Editing a nanobody against a DUF4286 protein

The target is a DUF4286 domain-containing protein from an unclassified Ignavibacteriales bacterium, possibly just one domain of it. The site is a helical face and a neighboring loop and strand. All structures and binding outcomes here are computed predictions, not measurements.

Target: MIYYKVNISLNKNIENKWLDWMNKIHVPEVLNTGYFLGHKILKNIQPENDQDKVEYTIMYECESINKYLEYSVKAAPELQKKHTELFKGTFTANREILEAI

Starting nanobody: EVQLVESGGGLVQPGGSLRLSCAASGRISFIIDEGWYRQAPGKGRELVAGIITGVGITGYADSVKGRFTISRDNAKNTLYLQMNSLRPEDTAVYYCAFGTLDDDGDYGEGFAYWGQGTLVTVSS

Co-folded model of the target and the binder:
Amino acid sequence: MIYYKVNISLNKNIENKWLDWMNKIHVPEVLNTGYFLGHKILKNIQPENDQDKVEYTIMYECESINKYLEYSVKAAPELQKKHTELFKGTFTANREILEAI
Amino acid sequence: EVQLVESGGGLVQPGGSLRLSCAASGRISFIIDEGWYRQAPGKGRELVAGIITGVGITGYADSVKGRFTISRDNAKNTLYLQMNSLRPEDTAVYYCAFGTLDDDGDYGEGFAYWGQGTLVTVSS
Repeated sequence: MIYYKVNISLNKNIENKWLDWMNKIHVPEVLNTGYFLGHKILKNIQPENDQDKVEYTIMYECESINKYLEYSVKAAPELQKKHTELFKGTFTANREILEAI
Repeated sequence: EVQLVESGGGLVQPGGSLRLSCAASGRISFIIDEGWYRQAPGKGRELVAGIITGVGITGYADSVKGRFTISRDNAKNTLYLQMNSLRPEDTAVYYCAFGTLDDDGDYGEGFAYWGQGTLVTVSS
């Protein structure tokens, strides 16, 4: 099992707009690529964040390295560009690939 | 501007071998993964073989395991695909692709570079 982990730090003032768009538009688009089995959106509770920021982790379950590799070059750039265009200046993000041992 | 150029395609008999090469015409920074993809007529591009950069974890399509080998020559900045025991169903246009990260922002945005493709035909 591969986990595709997206770490996002948001300005607090766009949190509700971001969550709504993530749940209604972005996550469904990511899942509809067929590369992931499921997802979870996790809000960071500890350690404490900067007072003006909230932090989230989106975990996507991926059955294999092969599915991740295809996602990375075939779908990720367009989907990530859509996110950036909508929320530019209000977030930072990084991504990690984890293998279940 | 960066271009990926594949070479080594051609016509080969079943059971034959080919070695594909992929070279970049310029510098690509922050490569996170690299691989070979193929597209048969009427189908989408599918992964043949790939590497996660750094750790060297590889993935192969089930249909090519034990027959194909992906490798990288860092000195030549060239990605290879050794294709052995070729079959008619391996006939496709083969593309190399590199996944990268944007180094100009905090967004962690991914980009993909694709080559022009090289035709592999496996036929008597």

Numbering runs sequentially along each chain, without an antibody scheme. Edited residues are the binder's, and their contact partners are the target's. Each variant is built on and compared with the best design so far, called the parent sequence.

1. In CDR3, glycine 105 goes to threonine and aspartate 106 to arginine. Gly105 has no steady contact, and Asp106 hydrogen-bonds to Ala93, backbone to backbone. Might this make a weaker binder? No, a stronger one is predicted, and both edits are kept. Arg106 retains the bond and Thr105 grazes Ala93, so contacts explain little, and neither edit can be credited alone.

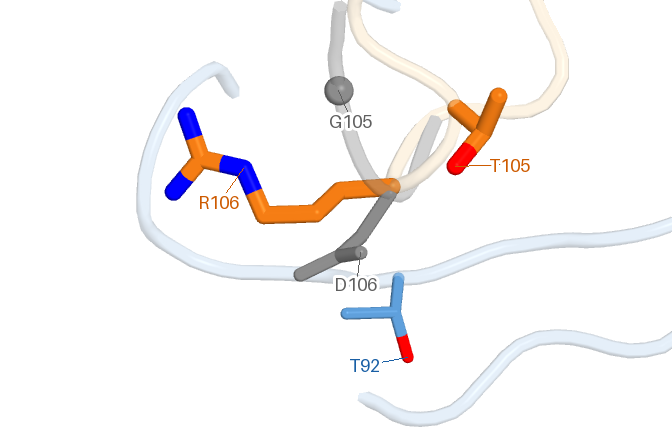
Glycine 105 to threonine and aspartate 106 to arginine near Thr92, with old side chains gray, new ones orange and target residues blue. Here and below, any dashes link polar atoms that lie close in one sampled model; the description keeps to bonds found in a majority of the models.

2. Isoleucine 52, in CDR2, goes to phenylalanine. Ile52 rests against helix residues Ile65 and Tyr68. True or false: this strengthens binding. False; predicted binding is far weaker. No reliable pose emerges, so perhaps a rigid ring fits this hydrophobic patch poorly.

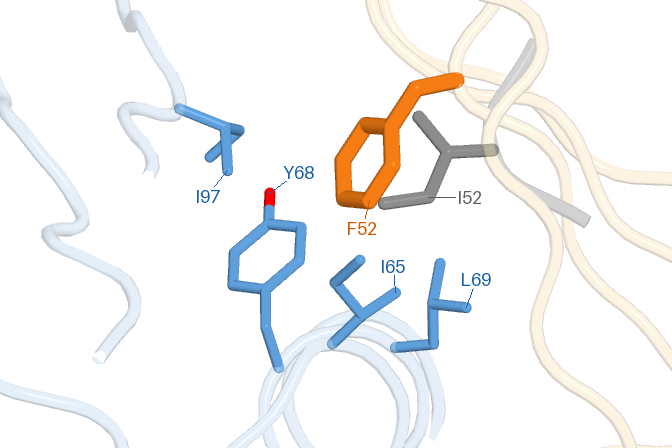
Isoleucine 52 to phenylalanine, with the target's Ile65, Tyr68, Leu69 and Ile97.

3. Glycine 50 (CDR2) and tyrosine 107 (CDR3) both go to tryptophan. Gly50 brushes Leu69. Tyr107 lies against Thr84, Lys88 and Phe91, hydrogen-bonds to Gly89's backbone, and bonds to Arg95 through its own backbone. Is this an improvement? No, it is a large predicted step backward, with no dependable pose. Either bulky ring could crowd the interface.

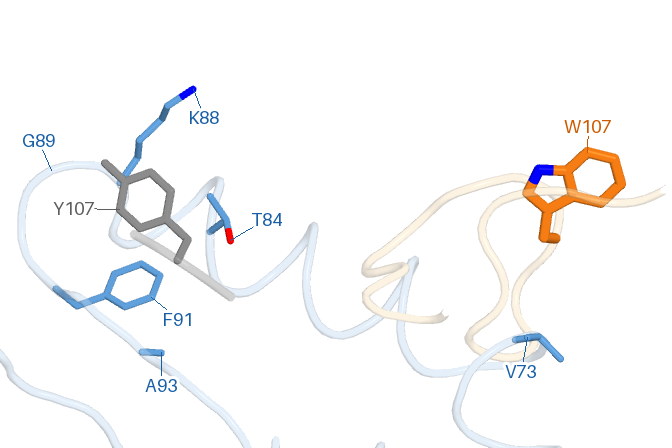
Tyrosine 107 to tryptophan, laid onto the parent's pose, with the target's Thr84, Lys88, Gly89 and Phe91.

4. Arginine 106 goes to phenylalanine. Arg106 holds Ala93 through its backbone. Does this variant at least match the parent sequence? No, it is predicted to fall short. Phe106 keeps the bond and adds packing on Thr92, while the binder's Gly108 loses its own backbone bond to Ala93. The ring may shift the loop, or a polar side chain may simply suit this spot better.

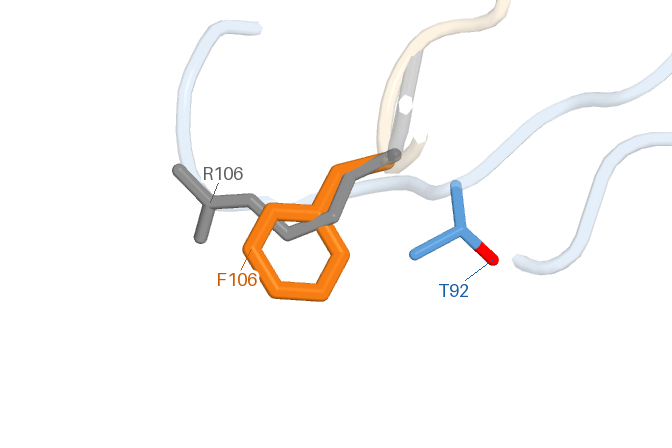
Arginine 106 to phenylalanine, beside the target's Thr92.

5. Glycine 59 (CDR2) goes to leucine, with glycine 99 to tyrosine and glycine 108 to glutamate in CDR3. Gly59 skims Ile65, Asn66 and Leu69, Gly99 skims Ser72 and Val73, and Gly108's backbone bonds to Ala93 and Arg95. Improvement or regression? A large predicted regression, and the pose becomes uncertain. Any of the added side chains might lack room.

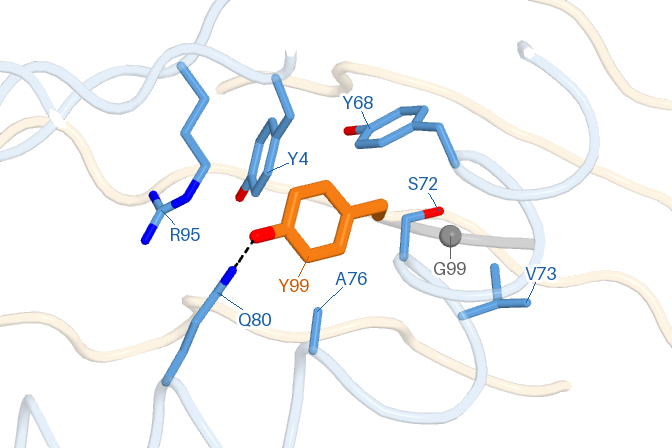
Glycine 99 to tyrosine, with target residues including Tyr68, Ser72, Val73 and Ala76.

6. Aspartate 33 (CDR1) goes to asparagine, with glutamate 109 to aspartate and glycine 110 to serine in CDR3. Asp33 contacts Leu69 and hydrogen-bonds to Ser72. Glu109 touches Gln80 and Lys81 and bonds to Thr84, and Gly110's backbone bonds to Gln80. Is binding weakened? It is predicted to be stronger, and all three edits carry forward. Asn33 keeps its contacts, the shorter Asp109 gives up only Lys81, and Ser110 adds a side-chain bond to Gln80. Small polar groups plausibly suit these polar partners, though no edit is isolated.

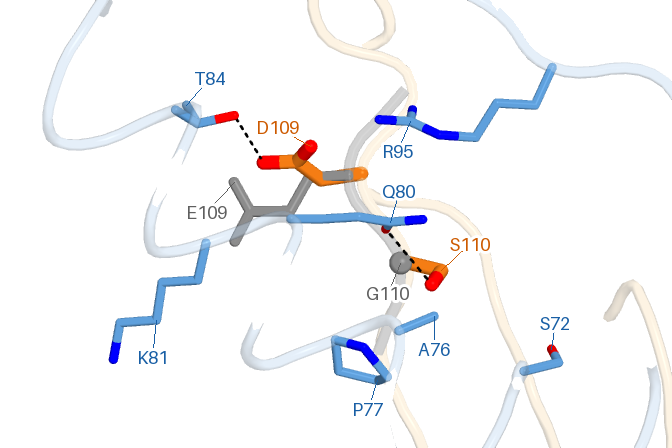
Glutamate 109 to aspartate and glycine 110 to serine, near the target's Gln80, Lys81 and Thr84.

7. In CDR3, threonine 100 goes to isoleucine, aspartate 109 to asparagine and phenylalanine 111 to threonine. Thr100 has no steady partner, Asp109 meets Gln80 and bonds to Thr84, and Phe111 grazes Pro77. True or false: binding improves. False; predicted binding is essentially unchanged, so the parent sequence stays. The new residues behave like the old, suggesting that 109 needs no charge. The binder's Ser110 loses its side-chain bond to Gln80, so that bond may be dispensable.

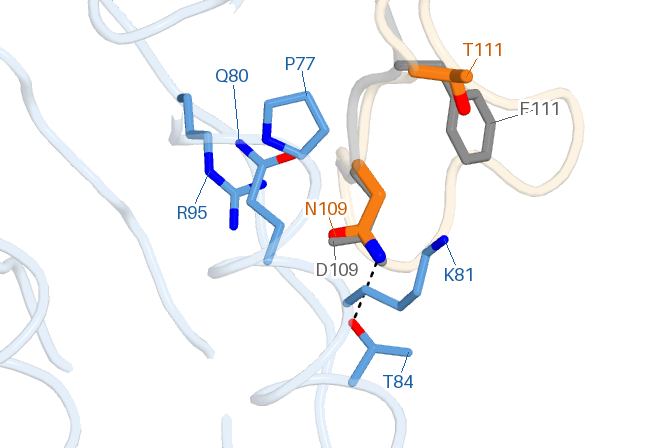
Aspartate 109 to asparagine and phenylalanine 111 to threonine, near the target's Pro77, Gln80 and Thr84.

8. Glycine 99 goes to valine. Gly99 only brushes Val73. Does this improve on the parent sequence? Yes, it is a predicted improvement, and the edit is kept. Val99 packs against Val73, probably filling a small hydrophobic gap. That appears to outweigh the binder's Tyr37 losing its packing on Glu70, and its Ile52 losing Leu69.

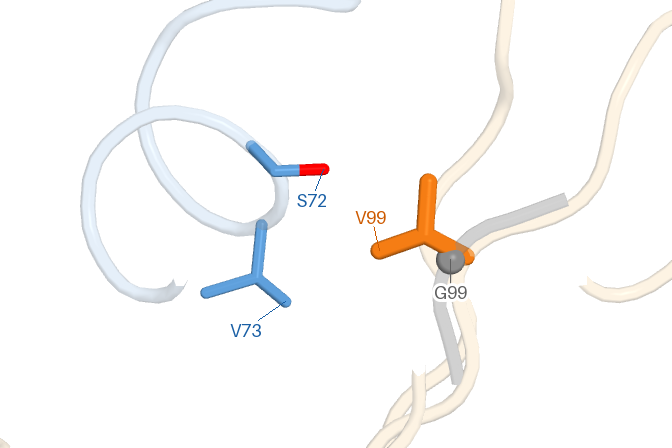
Glycine 99 to valine, beside the target's Ser72 and Val73.

9. Isoleucine 52 goes to leucine, isoleucine 57 (CDR2) to valine and aspartate 109 to asparagine. Ile52 contacts Ile65 and Tyr68, Ile57 contacts Ile65, and Asp109 engages Gln80 and Thr84. If the parent sequence is the bar, does this clear it? It matches it in prediction, without replacing it. Leu52 and Asn109 preserve their contacts, while the shorter Val57 hardly reaches Ile65. The patch seems to tolerate modest aliphatic swaps.

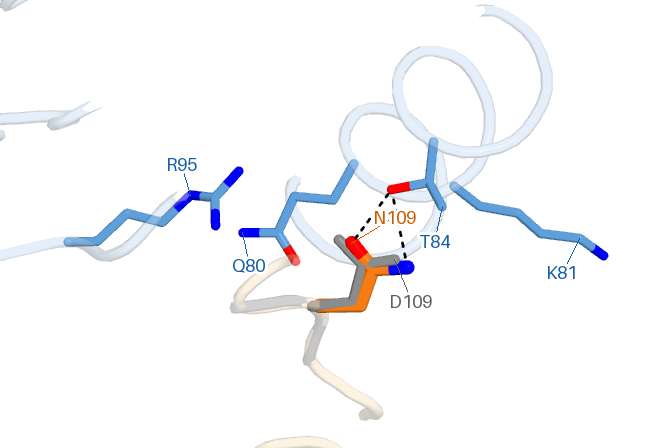
Aspartate 109 to asparagine, with the target's Gln80, Lys81, Thr84 and Arg95.

10. Isoleucine 52 goes to tyrosine, tyrosine 107 to isoleucine and glycine 108 to arginine. Ile52 sits on Ile65 and Tyr68, Tyr107 spans Thr84, Lys88, Gly89 and Phe91, and Gly108 bonds to Ala93 and Arg95. Is this a gain or a loss? A predicted loss. Tyr52 trades Ile65 for Ile97, and Arg108 loses Ala93. Ile107 retains only Phe91 and its backbone bond to Arg95, probably for want of tyrosine's reach and hydroxyl. Any of these could contribute.

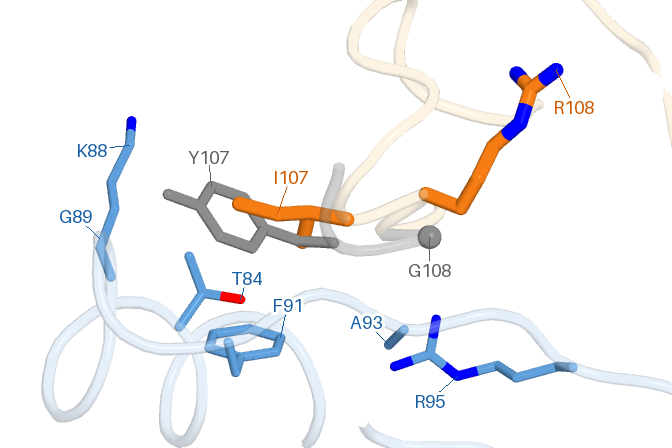
Tyrosine 107 to isoleucine and glycine 108 to arginine, near the target's Thr84, Lys88, Phe91 and Arg95.

11. Serine 29 (CDR1) goes to glycine and aspartate 109 to asparagine. Ser29 makes no lasting contact, and Asp109 touches Gln80 and bonds to Thr84. Would this bind more weakly? No, predicted binding is equivalent, and neither edit is kept. Gly29 also has no steady partner, and Asn109's amide evidently serves Thr84 as the carboxylate does.

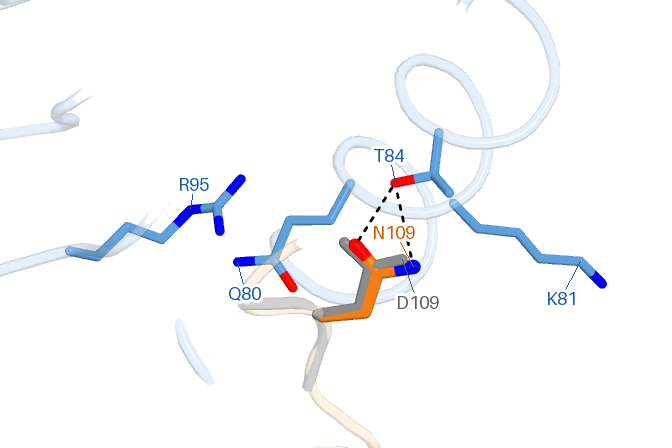
Aspartate 109 to asparagine, near the target's Gln80 and Thr84.

12. Serine 110 goes to phenylalanine and alanine 112 (CDR3) to glycine. Ser110 bonds to Gln80 through backbone and side chain, and Ala112 rests on Val73. True or false: binding strengthens. False; the prediction hardly moves, and the parent sequence stands. Phe110 keeps the backbone bond and spreads over Tyr68, Ser72, Ala76, Gln80 and Arg95, while Gly112 merely brushes Val73 and Pro77. Gains and losses may cancel.

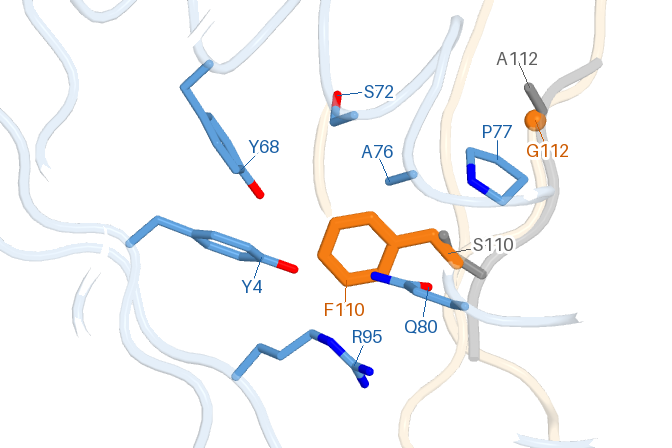
Serine 110 to phenylalanine and alanine 112 to glycine, near the target's Tyr68, Ser72, Ala76 and Gln80.

13. Valine 99 goes to tryptophan. Val99 packs against Val73. Is that an improvement? No, it is a predicted step backward. Trp99 reaches Tyr68, Ser72 and Ala76 and bonds to Ser72's backbone, but loses the packing on Val73. A compact fit there seems worth more than a wider spread of contacts.

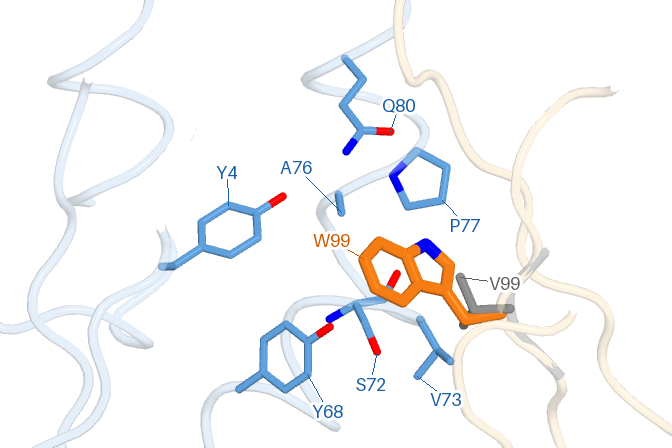
Valine 99 to tryptophan, with the target's Tyr68, Ser72, Val73 and Ala76.

14. Asparagine 33 goes to phenylalanine and isoleucine 51 (CDR2) to glutamate. Asn33 touches Leu69 and bonds to Ser72, and Ile51 grazes Leu69. Is this at least as good as the parent sequence? No, predicted binding falls short. Phe33 contacts Leu69 and Val73 but cannot bond to Ser72, and the binder's Ile52 slips off Tyr68. Glu51 still grazes Leu69. The lost bond or the new charge could be responsible.

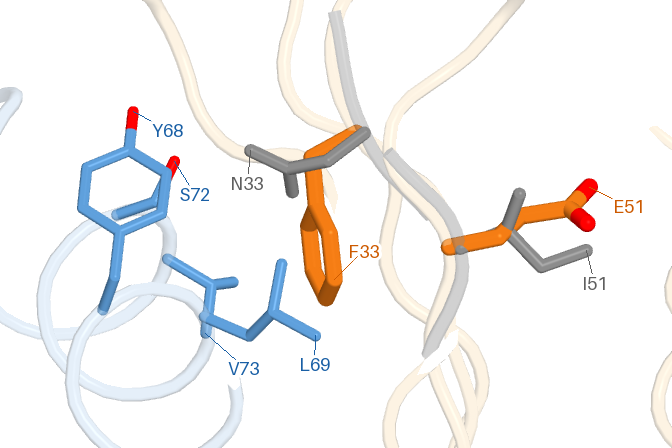
Asparagine 33 to phenylalanine and isoleucine 51 to glutamate, with the target's Tyr68, Leu69, Ser72 and Val73.

15. Glycine 108 goes to serine, serine 110 to asparagine and phenylalanine 111 to leucine. Gly108 bonds to Ala93 and Arg95, Ser110 bonds to Gln80, and Phe111 skims Pro77. Improvement or regression? Neither; predicted binding is on par, and the edits are dropped. Ser108 loses Ala93 and Leu111 has no steady contact. Asn110 keeps the backbone bond, adds one to Ser72 and contacts Ala76, Pro77 and Gln80, while the binder's Asp109 gains a salt bridge to Arg95. These may offset the losses.

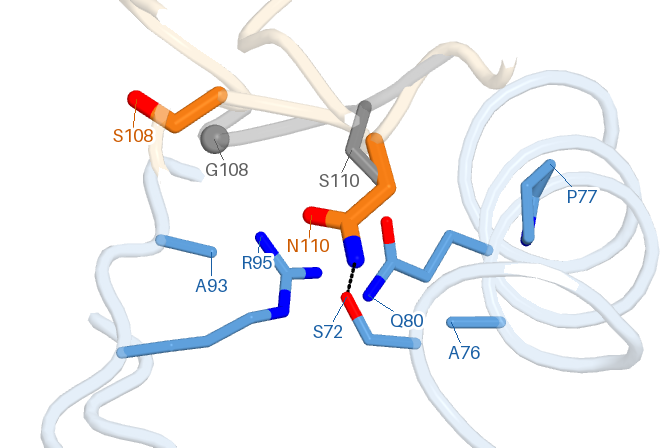
Glycine 108 to serine and serine 110 to asparagine, near the target's Ser72, Gln80, Ala93 and Arg95.

16. Isoleucine 32 (CDR1) goes to tyrosine, isoleucine 51 to valine and aspartate 109 to tyrosine. Ile32 brushes Tyr68 and Ser72, Ile51 brushes Leu69, and Asp109 meets Gln80 and bonds to Thr84. Does this make a weaker binder? Yes, a weaker one is predicted. Tyr32 has no steady contact, and Val51 still brushes Leu69. Tyr109 keeps Gln80 but loses the Thr84 bond, a plausible though unisolated cause.

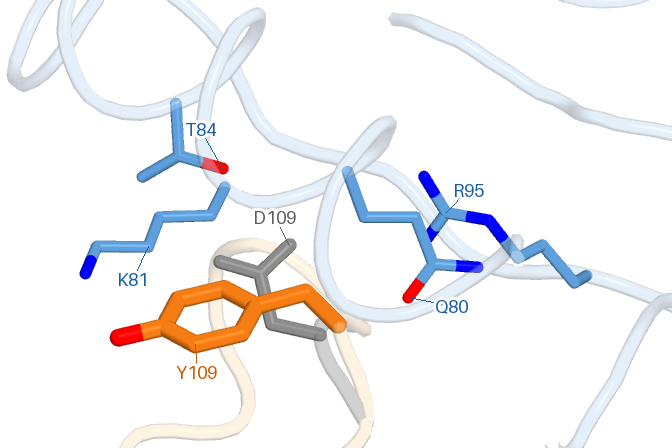
Aspartate 109 to tyrosine, with the target's Gln80, Lys81, Thr84 and Arg95.

The best design is variant 8, which carries Asn33, Val99, Thr105, Arg106, Asp109 and Ser110. It is predicted to bind far better than the start, with a confidently modelled interface.

Final nanobody: EVQLVESGGGLVQPGGSLRLSCAASGRISFIINEGWYRQAPGKGRELVAGIITGVGITGYADSVKGRFTISRDNAKNTLYLQMNSLRPEDTAVYYCAFVTLDDDTRYGDSFAYWGQGTLVTVSS

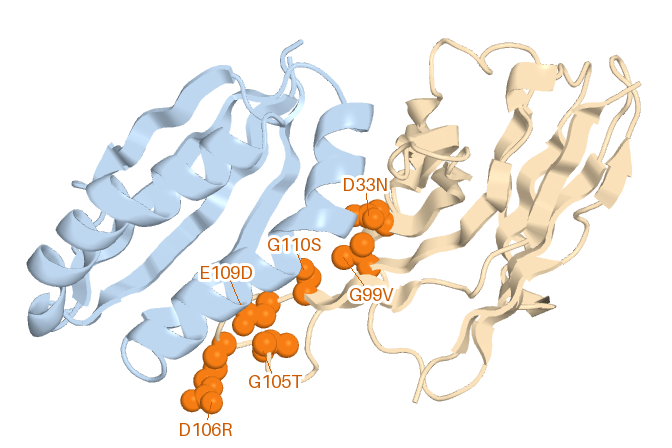
The final complex, with the target pale blue, the binder pale orange and side chains that differ from the start as orange spheres.

On the target's helical face, the predictions favor compact aliphatic side chains: valine at binder position 99 against Val73, and isoleucine or leucine at 52 against Ile65 and Tyr68. Small polar residues appear to suit 33, which bonds to Ser72, and 109, where aspartate or asparagine bonds to Thr84. Position 110 is more permissive, with its backbone holding Gln80. The unedited framework residues Tyr37, Arg45, Leu47, Tyr60 and Trp114 also line this face.

At the target's loop and strand, the predictions favor keeping the backbone bonds from binder positions 106 to 108 to Ala93 and Arg95, with arginine at 106, tyrosine at 107 and a small residue at 108. They argue against aromatic rings at 52, 99 and 106, each unfavorable as a single edit. Less certainly, they also discourage bulk at 33, 50, 59 and 109, which is only tried alongside other edits.